Researcher: The target is an anti-sigma factor antagonist from Actinoplanes. Where does our 91-residue minibinder sit on it?

Target sequence: MSLQYRIERDASTVTVAPEGDVSLETVDVLREVLRSTVDAPNTDRIDVDMSGVTFLDSSGIGVLVAAQRAAAGRGISLMLREPTAMVRMVLQISNLEEILVRETVDD

Starting binder: MSDKDLTKEERELLKFIMDIHAPYIRYGDPPGMEEEEKEAQIEAYRVILERNPVLFALQFGFNPLLMKAAKKEGGKNFKKFVKLVERIKSN

Modelled complex:
Amino acid sequence: MSLQYRIERDASTVTVAPEGDVSLETVDVLREVLRSTVDAPNTDRIDVDMSGVTFLDSSGIGVLVAAQRAAAGRGISLMLREPTAMVRMVLQISNLEEILVRETVDD
Amino acid sequence: MSDKDLTKEERELLKFIMDIHAPYIRYGDPPGMEEEEKEAQIEAYRVILERNPVLFALQFGFNPLLMKAAKKEGGKNFKKFVKLVERIKSN
């Protein structure tokens, strides 16, 4: 069981794209990359691309909420994009979809 | 598979499993974001257990580390929990 990720920066926006299962066995990887990203200088926005996440449990929810709160404390917008159906269901049941998920509205 | 008709005994079993799991969460990883992460994880489990106990049971059954921790602390109730998870998975 493993979790991989890609990370890309475009100006002051950083995109973190985890791939695989986010669970107690793998969540340390996500915690560390998000902590490092929140702490990085010159960052205004962090997008977490969840399209590659096939499983999410409460340990992953804990990491995501903590990262969002840490980012907000530094004036950084951290939001999730493209949750899979499984991830969206877990976020909806947990009452976190409206808090964490960014629905793209093109302007 | 959807089985929202868990018995009262099965719901109490899941509450017991949650109660032994919460201390495991609280005594985990390094300080800093630790407290907010722990509280968010515990709250997510509580909300999931309340709203979809079948999903709660499956999330536990999916994770060998959580099952190992529950086995250590759960005793006789852990064996009942394993049987419940197996029944849910087969439906």
């Amino acid at each position: 069981m493993s979790l991989q990720y890609r990370i890309e920066r475009d100006a002051s926006t950083v995109t973190v794209a985890p791939e695989g299962d986010v669970s107690l066995e793998t969540v340390d990887v996500l915690r560390e990359v998000l902590r490092s990203t929140v702490d990085a200088p010159n960052t205004d926005r962090i997008d977490v691309d969840m399209s590659g996440v096939t499983f999410l449990d409460s340990s992953g929810i804990g990491v995501l909420v903590a990262a969002q709160r840490a980012a907000a404390g530094r004036g950084i917008s951290l939001m999730l994009r493209e949750p899979t159906a499984m991830v969206r269901m877990v976020l909806q049941i947990s009452n976190l979809e409206e808090i964490l998920v960014r629905e793209t509205v093109d302007d | 598979m959807s089985d929202k008709d868990l018995t009262k005994e099965e719901r109490e079993l899941l509450k017991f499993i949650m109660d032994i799991h919460a201390p495991y969460i609280r005594y985990g990883d390094p300080p800093g974001m630790e407290e907010e992460e722990k509280e968010a994880q515990i709250e997510a489990y509580r909300v999931i257990l309340e709203r979809n106990p079948v999903l709660f049971a499956l999330q536990f059954g999916f994770n060998p580390l959580l099952m190992k921790a529950a086995k250590k602390e759960g005793g006789k109730n852990f064996k009942k929990f394993v049987k419940l998870v197996e029944r849910i998975k087969s439906n």

Modeller: It covers a largely helical face and the adjoining loops. The target offers hydrophobic side chains such as L24, F55, I61 and I93, small residues at S58, S59 and G62, and charges including D21, E25, R31, D57 and R69. The binder meets them mainly through helix 2, helped by helices 3 and 4. All structures and binding outcomes here are computational estimates, and none has been measured.

Researcher: Let residue numbers mean the binder unless we say target. What does E37->W/A44->Q do?

Modeller: It gives a poorer predicted binder than the start. In helix 2, E37 originally forms a salt bridge with target R31 and lies against target G62 and V63, while A44 touches target I61. Losing the charge and enlarging both side chains may spoil that fit, but the variant cannot be placed reliably, so its contacts are unknown.

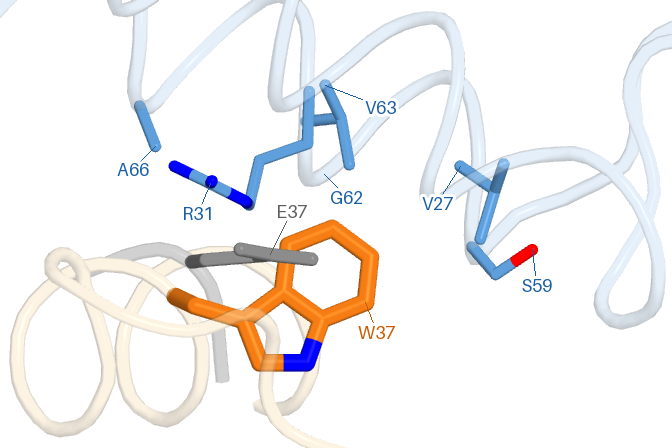
E37->W near target R31, G62 and V63, with the old side chain gray, the new one orange and target residues blue. Only one of the repeated predictions is pictured each time, with dashes for its possible hydrogen bonds; only those that persist from model to model count as bonds in the text.

Researcher: And E36->L/E37->D/L66->F?

Modeller: By the model, it is far less likely to bind. At the start, E36 meets target R69, and L66 in helix 4 meets target L24. Leucine removes a complementary charge, and the shorter D37 may struggle to reach target R31, though there is no dependable structure to check.

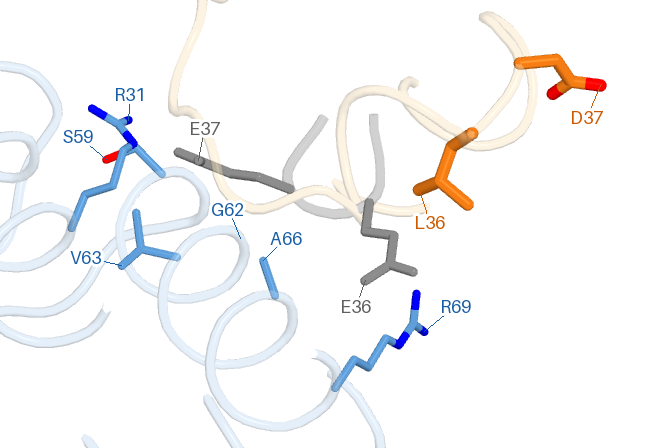
E37->D and E36->L laid onto the earlier pose, near target R31 and R69.

Researcher: What about Y45->A/F62->R?

Modeller: This is a much better predicted binder and becomes the running best. In helix 3, R62 keeps phenylalanine's contact with target F55 and adds a salt bridge to target D21. Arginine's long stem and charged tip plausibly suit that pair. In helix 2, Y45 rests on target S58, whereas A45 only grazes it. Either substitution could account for the gain.

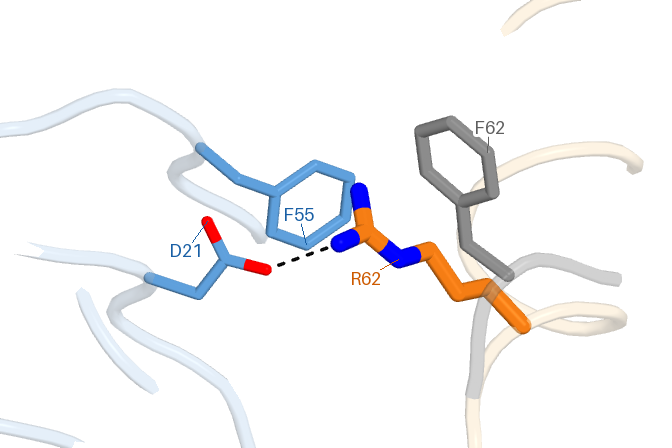
F62->R beside target D21 and F55.

Researcher: Building on that, how does Q59->M/N63->D fare?

Modeller: It is less likely to bind, by the model. Q59 in helix 3 hydrogen-bonds to the backbone of target L56; methionine reaches target V90 but gives up that bond. In the following loop, D63 still touches target L24 but brings a negative charge near target D57, which probably repels it.

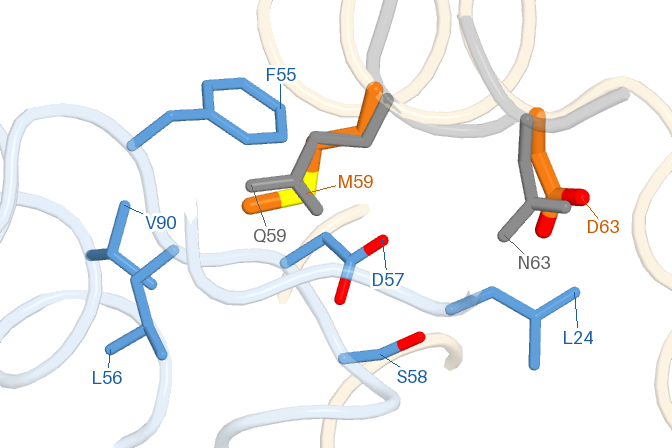
Q59->M and N63->D among target L24, L56, D57 and V90.

Researcher: What happens with Y24->F/E37->Q/A44->G?

Modeller: The result is a much poorer predicted binder. Neutral Q37 stays against target G62 but loses the salt bridge to target R31. Without alanine's methyl group, G44 hardly reaches target S58 and I61, and glycine may also loosen the helix. Position 24 in helix 1 only brushes the target either way.

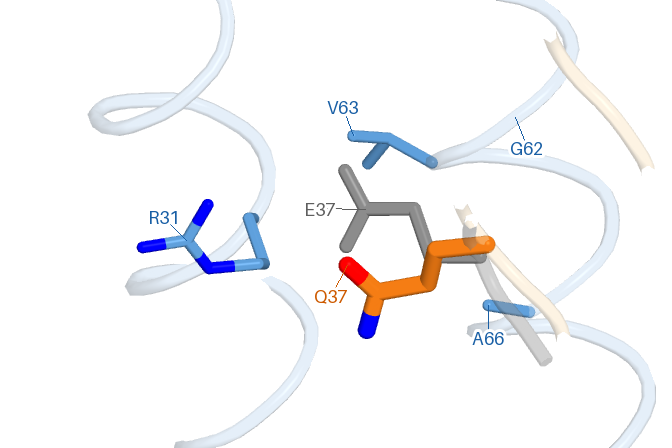
E37->Q with target R31, G62 and V63.

Researcher: And H21->T/I48->T?

Modeller: Binding is far less likely, by the model. T21 in helix 1 loses histidine's faint contact with target S58. I48 in helix 2 skims target I61, V90, I93 and S94, and threonine skims only the latter two. A smaller, polar side chain may cover this mostly hydrophobic patch badly, though such light contacts explain the large drop only partly.

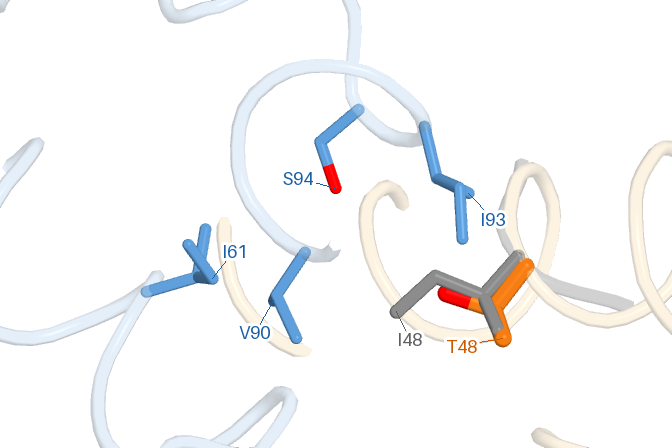
I48->T facing target I61, V90, I93 and S94.

Researcher: How about P30->L/N52->S?

Modeller: That makes a better predicted binder, and both loop substitutions are carried forward. Position 30 has no stable target contact before or after, and S52 touches target I93 as asparagine does. The benefit may be indirect, since I48 now settles against target S94 and L55 against target I93.

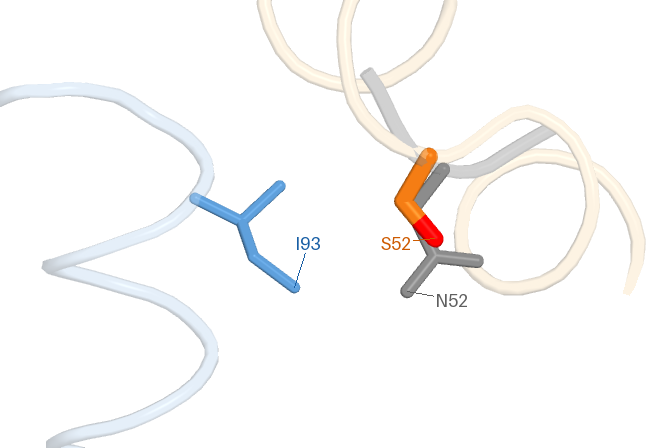
N52->S next to target I93.

Researcher: What comes of E34->R/R51->K/L65->Y?

Modeller: A much poorer predicted binder. R51 in helix 2 hydrogen-bonds to the backbone of target I93; lysine bonds to target N95 instead, and I48 and L55 both lose target I93. That loosening may outweigh Y65 reaching target E25 as well as L24. In the loop, R34 loses glutamate's marginal contact with target R35.

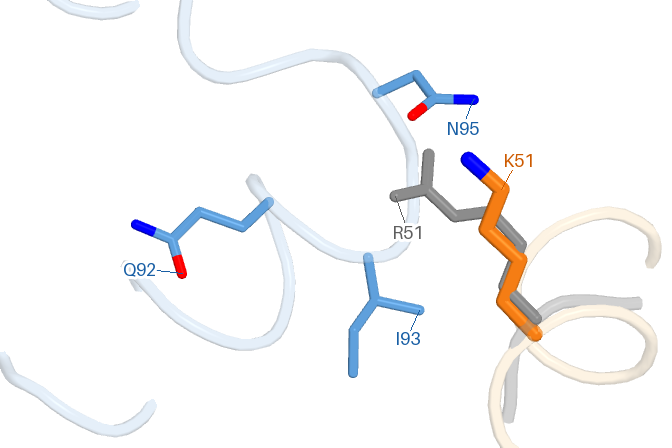
R51->K near target Q92, I93 and N95.

Researcher: And Q41->M/L55->F/L66->F?

Modeller: The model makes this variant far less likely to bind. M41 retains target S58 and S59, F66 retains target L24, and F55 extends from target I93 to M89 and V90. A44 does lose target S58, but the contacts offer no clear explanation for so large a decline.

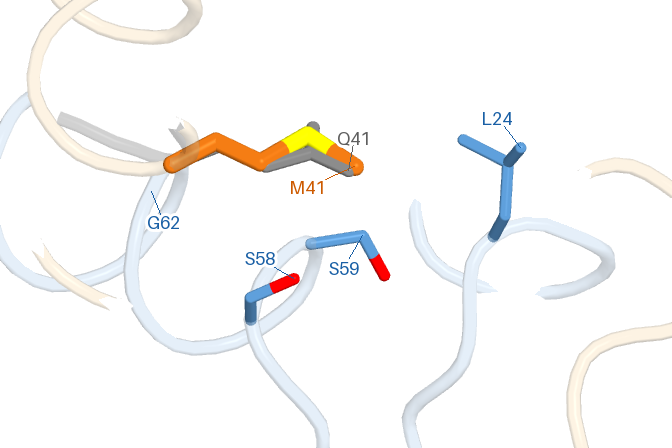
Q41->M beside target S58 and S59.

Researcher: What does L30->M/I48->Y give?

Modeller: It is a poorer predicted binder than the running best. Position 48 leaves target I93 and S94 for target S58, M86 and V90, while S52 and L55 also come off target I93. The aromatic ring may be too bulky for the earlier arrangement. Position 30 still makes no lasting contact.

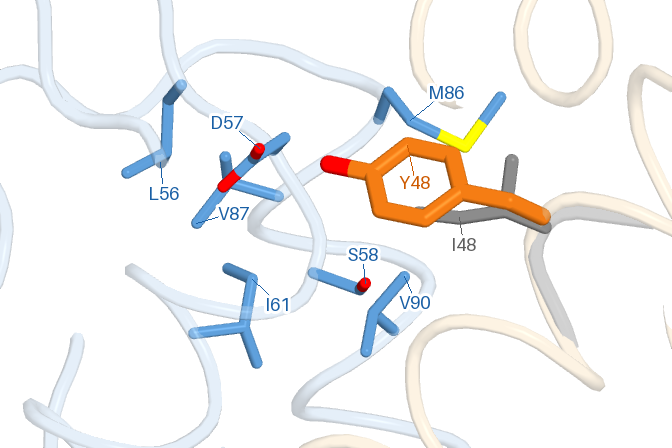
I48->Y near target S58, M86 and V90, with the old binder laid onto the new pose.

Researcher: How does M33->D/E37->F compare?

Modeller: It is much less likely to bind, by the model. F37 still lies against target G62 and V63 but cannot pair with target R31, and E36 loses its salt bridge to target R69. This suggests that packing cannot replace charge pairing here. Loop position 33 stays at the fringe of the interface.

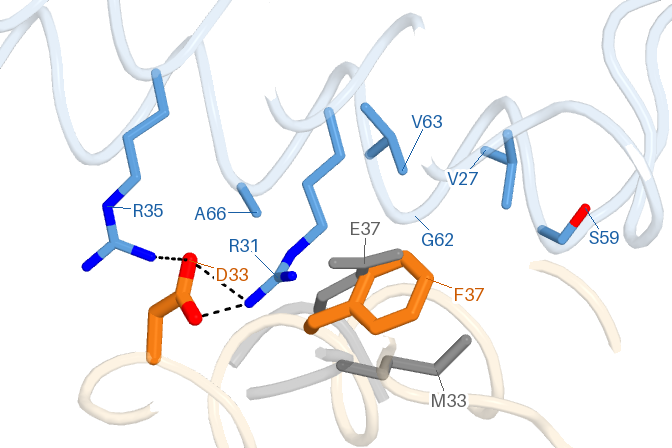
E37->F and M33->D with target R31, R35, G62 and V63.

Researcher: And R51->K/L55->K?

Modeller: That pair yields a poorer predicted binder. K51 touches target M89 and I93 but lacks arginine's backbone hydrogen bond. In helix 3, position 55 moves from target I93 to M86, and I48 loses target I93 and S94. A charge in place of leucine probably suits this hydrophobic area poorly.

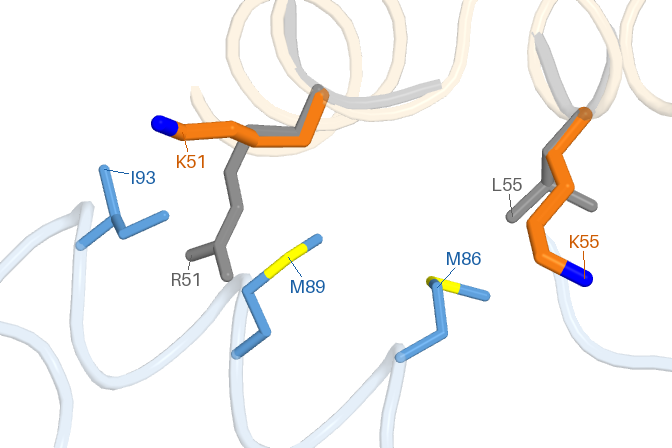
R51->K and L55->K near target M86, M89 and I93, with the old binder laid onto the new pose.

Researcher: What about L30->M/E36->D/R51->H?

Modeller: By the model, binding becomes far less likely. D36 keeps the charge but loses the salt bridge to target R69, and H51 touches target I93 without bonding to its backbone. Both side chains may simply be too short. S52 and L55 also lose target I93, while position 30 remains unengaged.

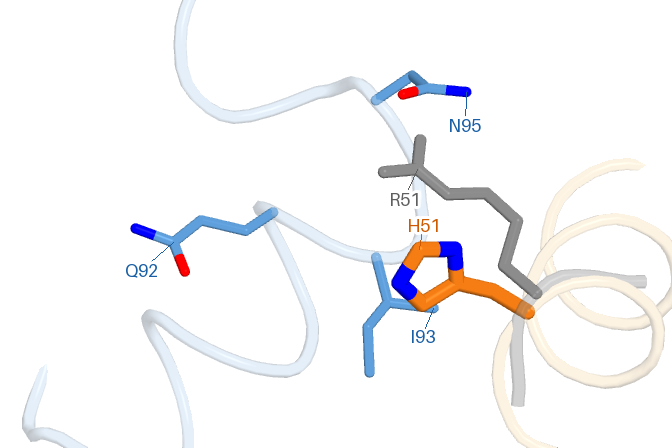
R51->H beside target Q92, I93 and N95.

Researcher: And H21->P/S52->W/L66->Y?

Modeller: This is a much poorer predicted binder. W52 adds target M89 to the contact with target I93, but I48 and L55 lose the latter, perhaps through crowding. P21 no longer brushes target S58 and may distort helix 1. Y66 meets target L24, as leucine does.

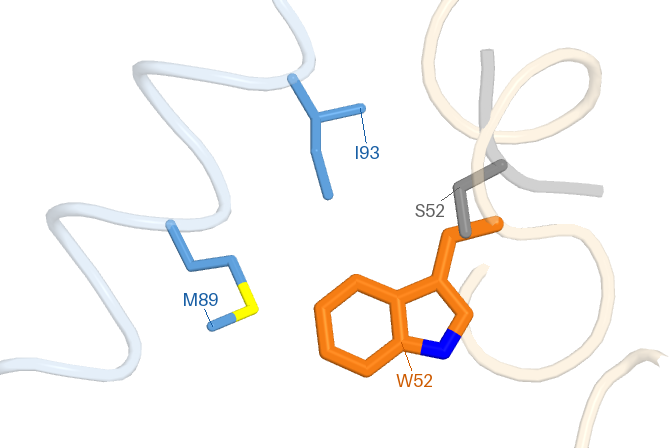
S52->W with target M89 and I93.

Researcher: How does Q41->S/A45->H do?

Modeller: It is less likely to bind, by the model, despite two new hydrogen bonds from helix 2. S41 bonds to the backbone of target S58, and H45 bonds to that same serine, which alanine only grazes. Glutamine's packing against target S58 and S59 is gone, however, and the new bonds may not repay the cost of burying polar groups.

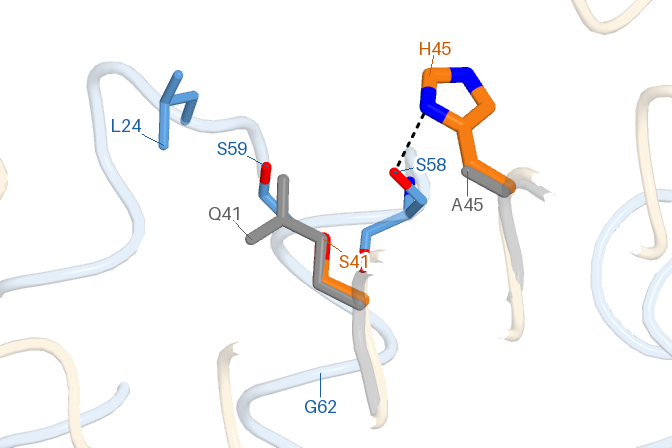
Q41->S and A45->H around target S58 and S59.

Researcher: What happens with P31->R/M33->E/S52->Y?

Modeller: These loop substitutions make a far poorer predicted binder. E33 gains a salt bridge to target R31, while the binder's R31 loses proline's light touch on target D28. Y52 leaves target I93 for M86 and M89, and both I48 and L55 lose contacts nearby. As with tryptophan, bulk at 52 may disturb its neighbours.

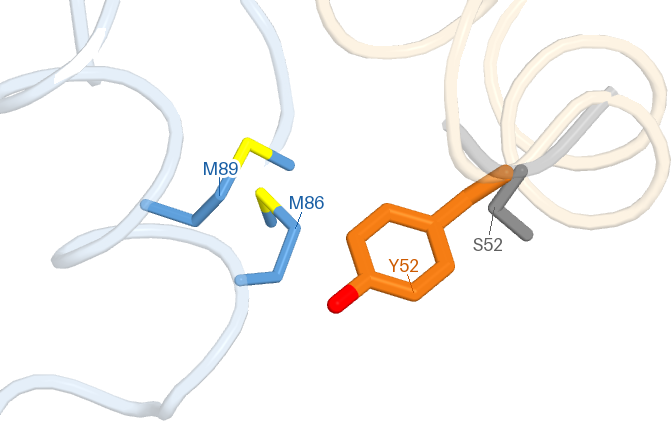
S52->Y near target M86 and M89, with the old binder laid onto the new pose.

Researcher: And G32->L/E37->R/L55->M?

Modeller: The model finds it far less likely to bind. R37 pairs with target D28 but puts a positive charge beside target R31, probably turning attraction into repulsion, even though E34 now bridges to that arginine. L32 loses glycine's backbone hydrogen bond to target R31. M55 spreads from target I93 onto M89 and V90.

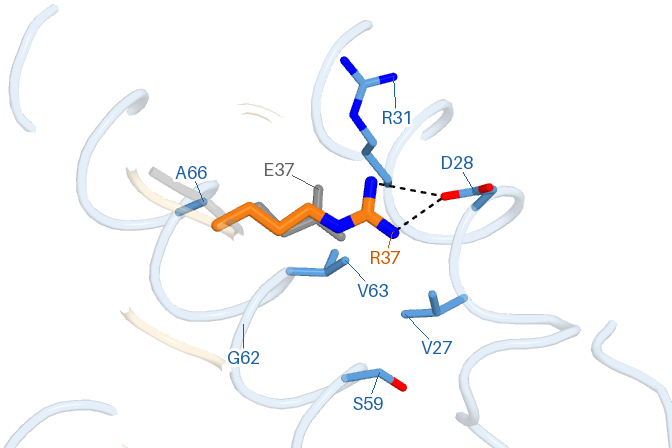
E37->R among target D28, R31 and V63.

Researcher: What does A44->L/P64->L do?

Modeller: It produces a much poorer predicted binder, and the binder shifts on the target. L44 still touches target S58 and I61, but its bulk may force the move. In helix 4, L64 loses proline's contact with target E25. New polar contacts form elsewhere, while E36 loses its salt bridge to target R69 and I48 leaves target I93.

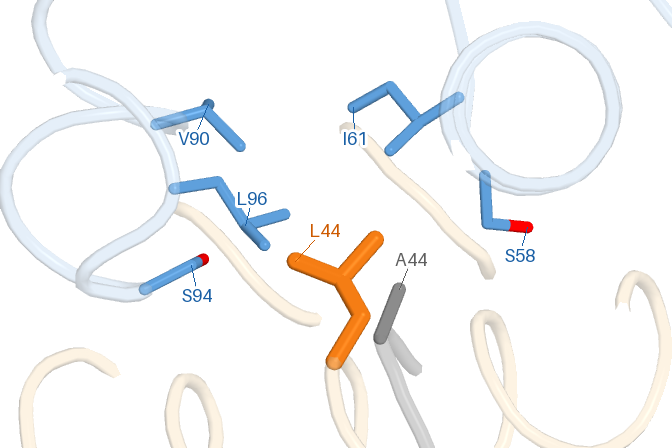
A44->L facing target S58, I61 and V90.

Researcher: How about Q41->H/I48->M/N63->S?

Modeller: It is more likely to bind, by the model, and becomes the running best. H41 preserves the contacts with target S58 and S59, and M48 keeps target I93 though not S94. S63 trades contact with target L24 for a hydrogen bond to target E25. The backbones of A45 and L65 gain bonds to target S58 and E25, respectively. Together these may outweigh the packing lost by V47 and L55, but no substitution is tested alone.

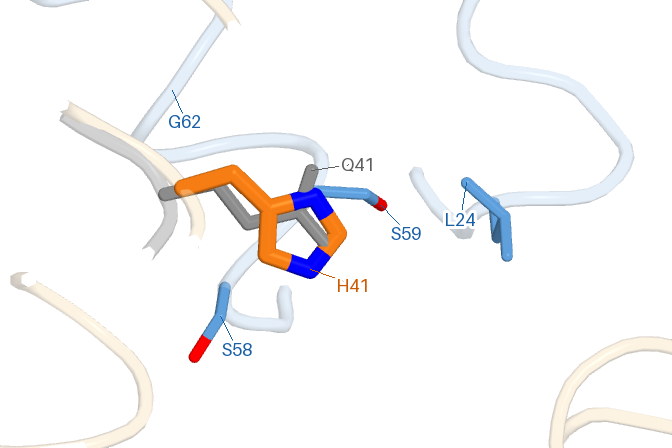
Q41->H beside target S58 and S59.

Researcher: Which design comes out best overall?

Modeller: That one, a far better predicted binder than the start, with a confidently modelled interface. It carries P30->L/Q41->H/Y45->A/I48->M/N52->S/F62->R/N63->S.

Its sequence: MSDKDLTKEERELLKFIMDIHAPYIRYGDLPGMEEEEKEAHIEAARVMLERSPVLFALQFGRSPLLMKAAKKEGGKNFKKFVKLVERIKSN

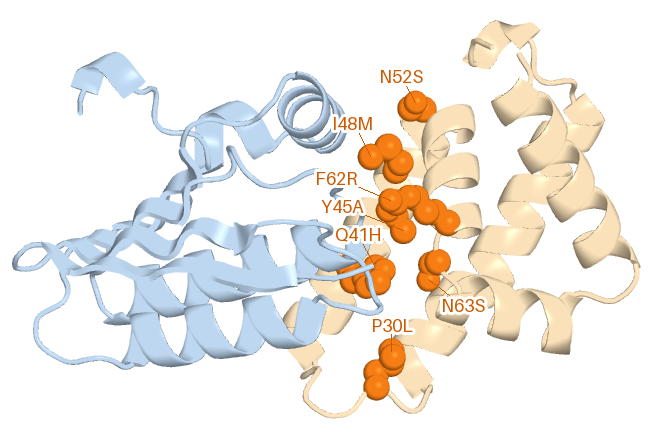
The whole final complex, with the target pale blue, the binder pale orange and side chains that differ from the start as orange spheres.

Researcher: So what does this target want from a binder?

Modeller: The substitutions come in groups, so each preference is an inference. Along helix 2, the predictions favor glutamates at 36 and 37 facing target R69 and R31, alanines at 40, 44 and 45 close to the target's S58 to V65 stretch, and histidine or glutamine at 41. Around target I93, they favor methionine or isoleucine at 48, arginine at 51 for the backbone hydrogen bond, and a small residue at 52.

Further along, they favor glutamine at 59 bonding to target L56, arginine at 62 spanning target F55 and D21, and serine at 63 bonding to target E25, with P64, L65 and L66 covering target L24 and E25.

They disfavor removing, shortening or reversing the two acidic side chains, replacing A44 with anything larger or smaller, putting aromatic rings at 48 or 52, and placing an acid near target D57. Extra contacts alone do not ensure a better predicted binder, especially when existing ones are lost.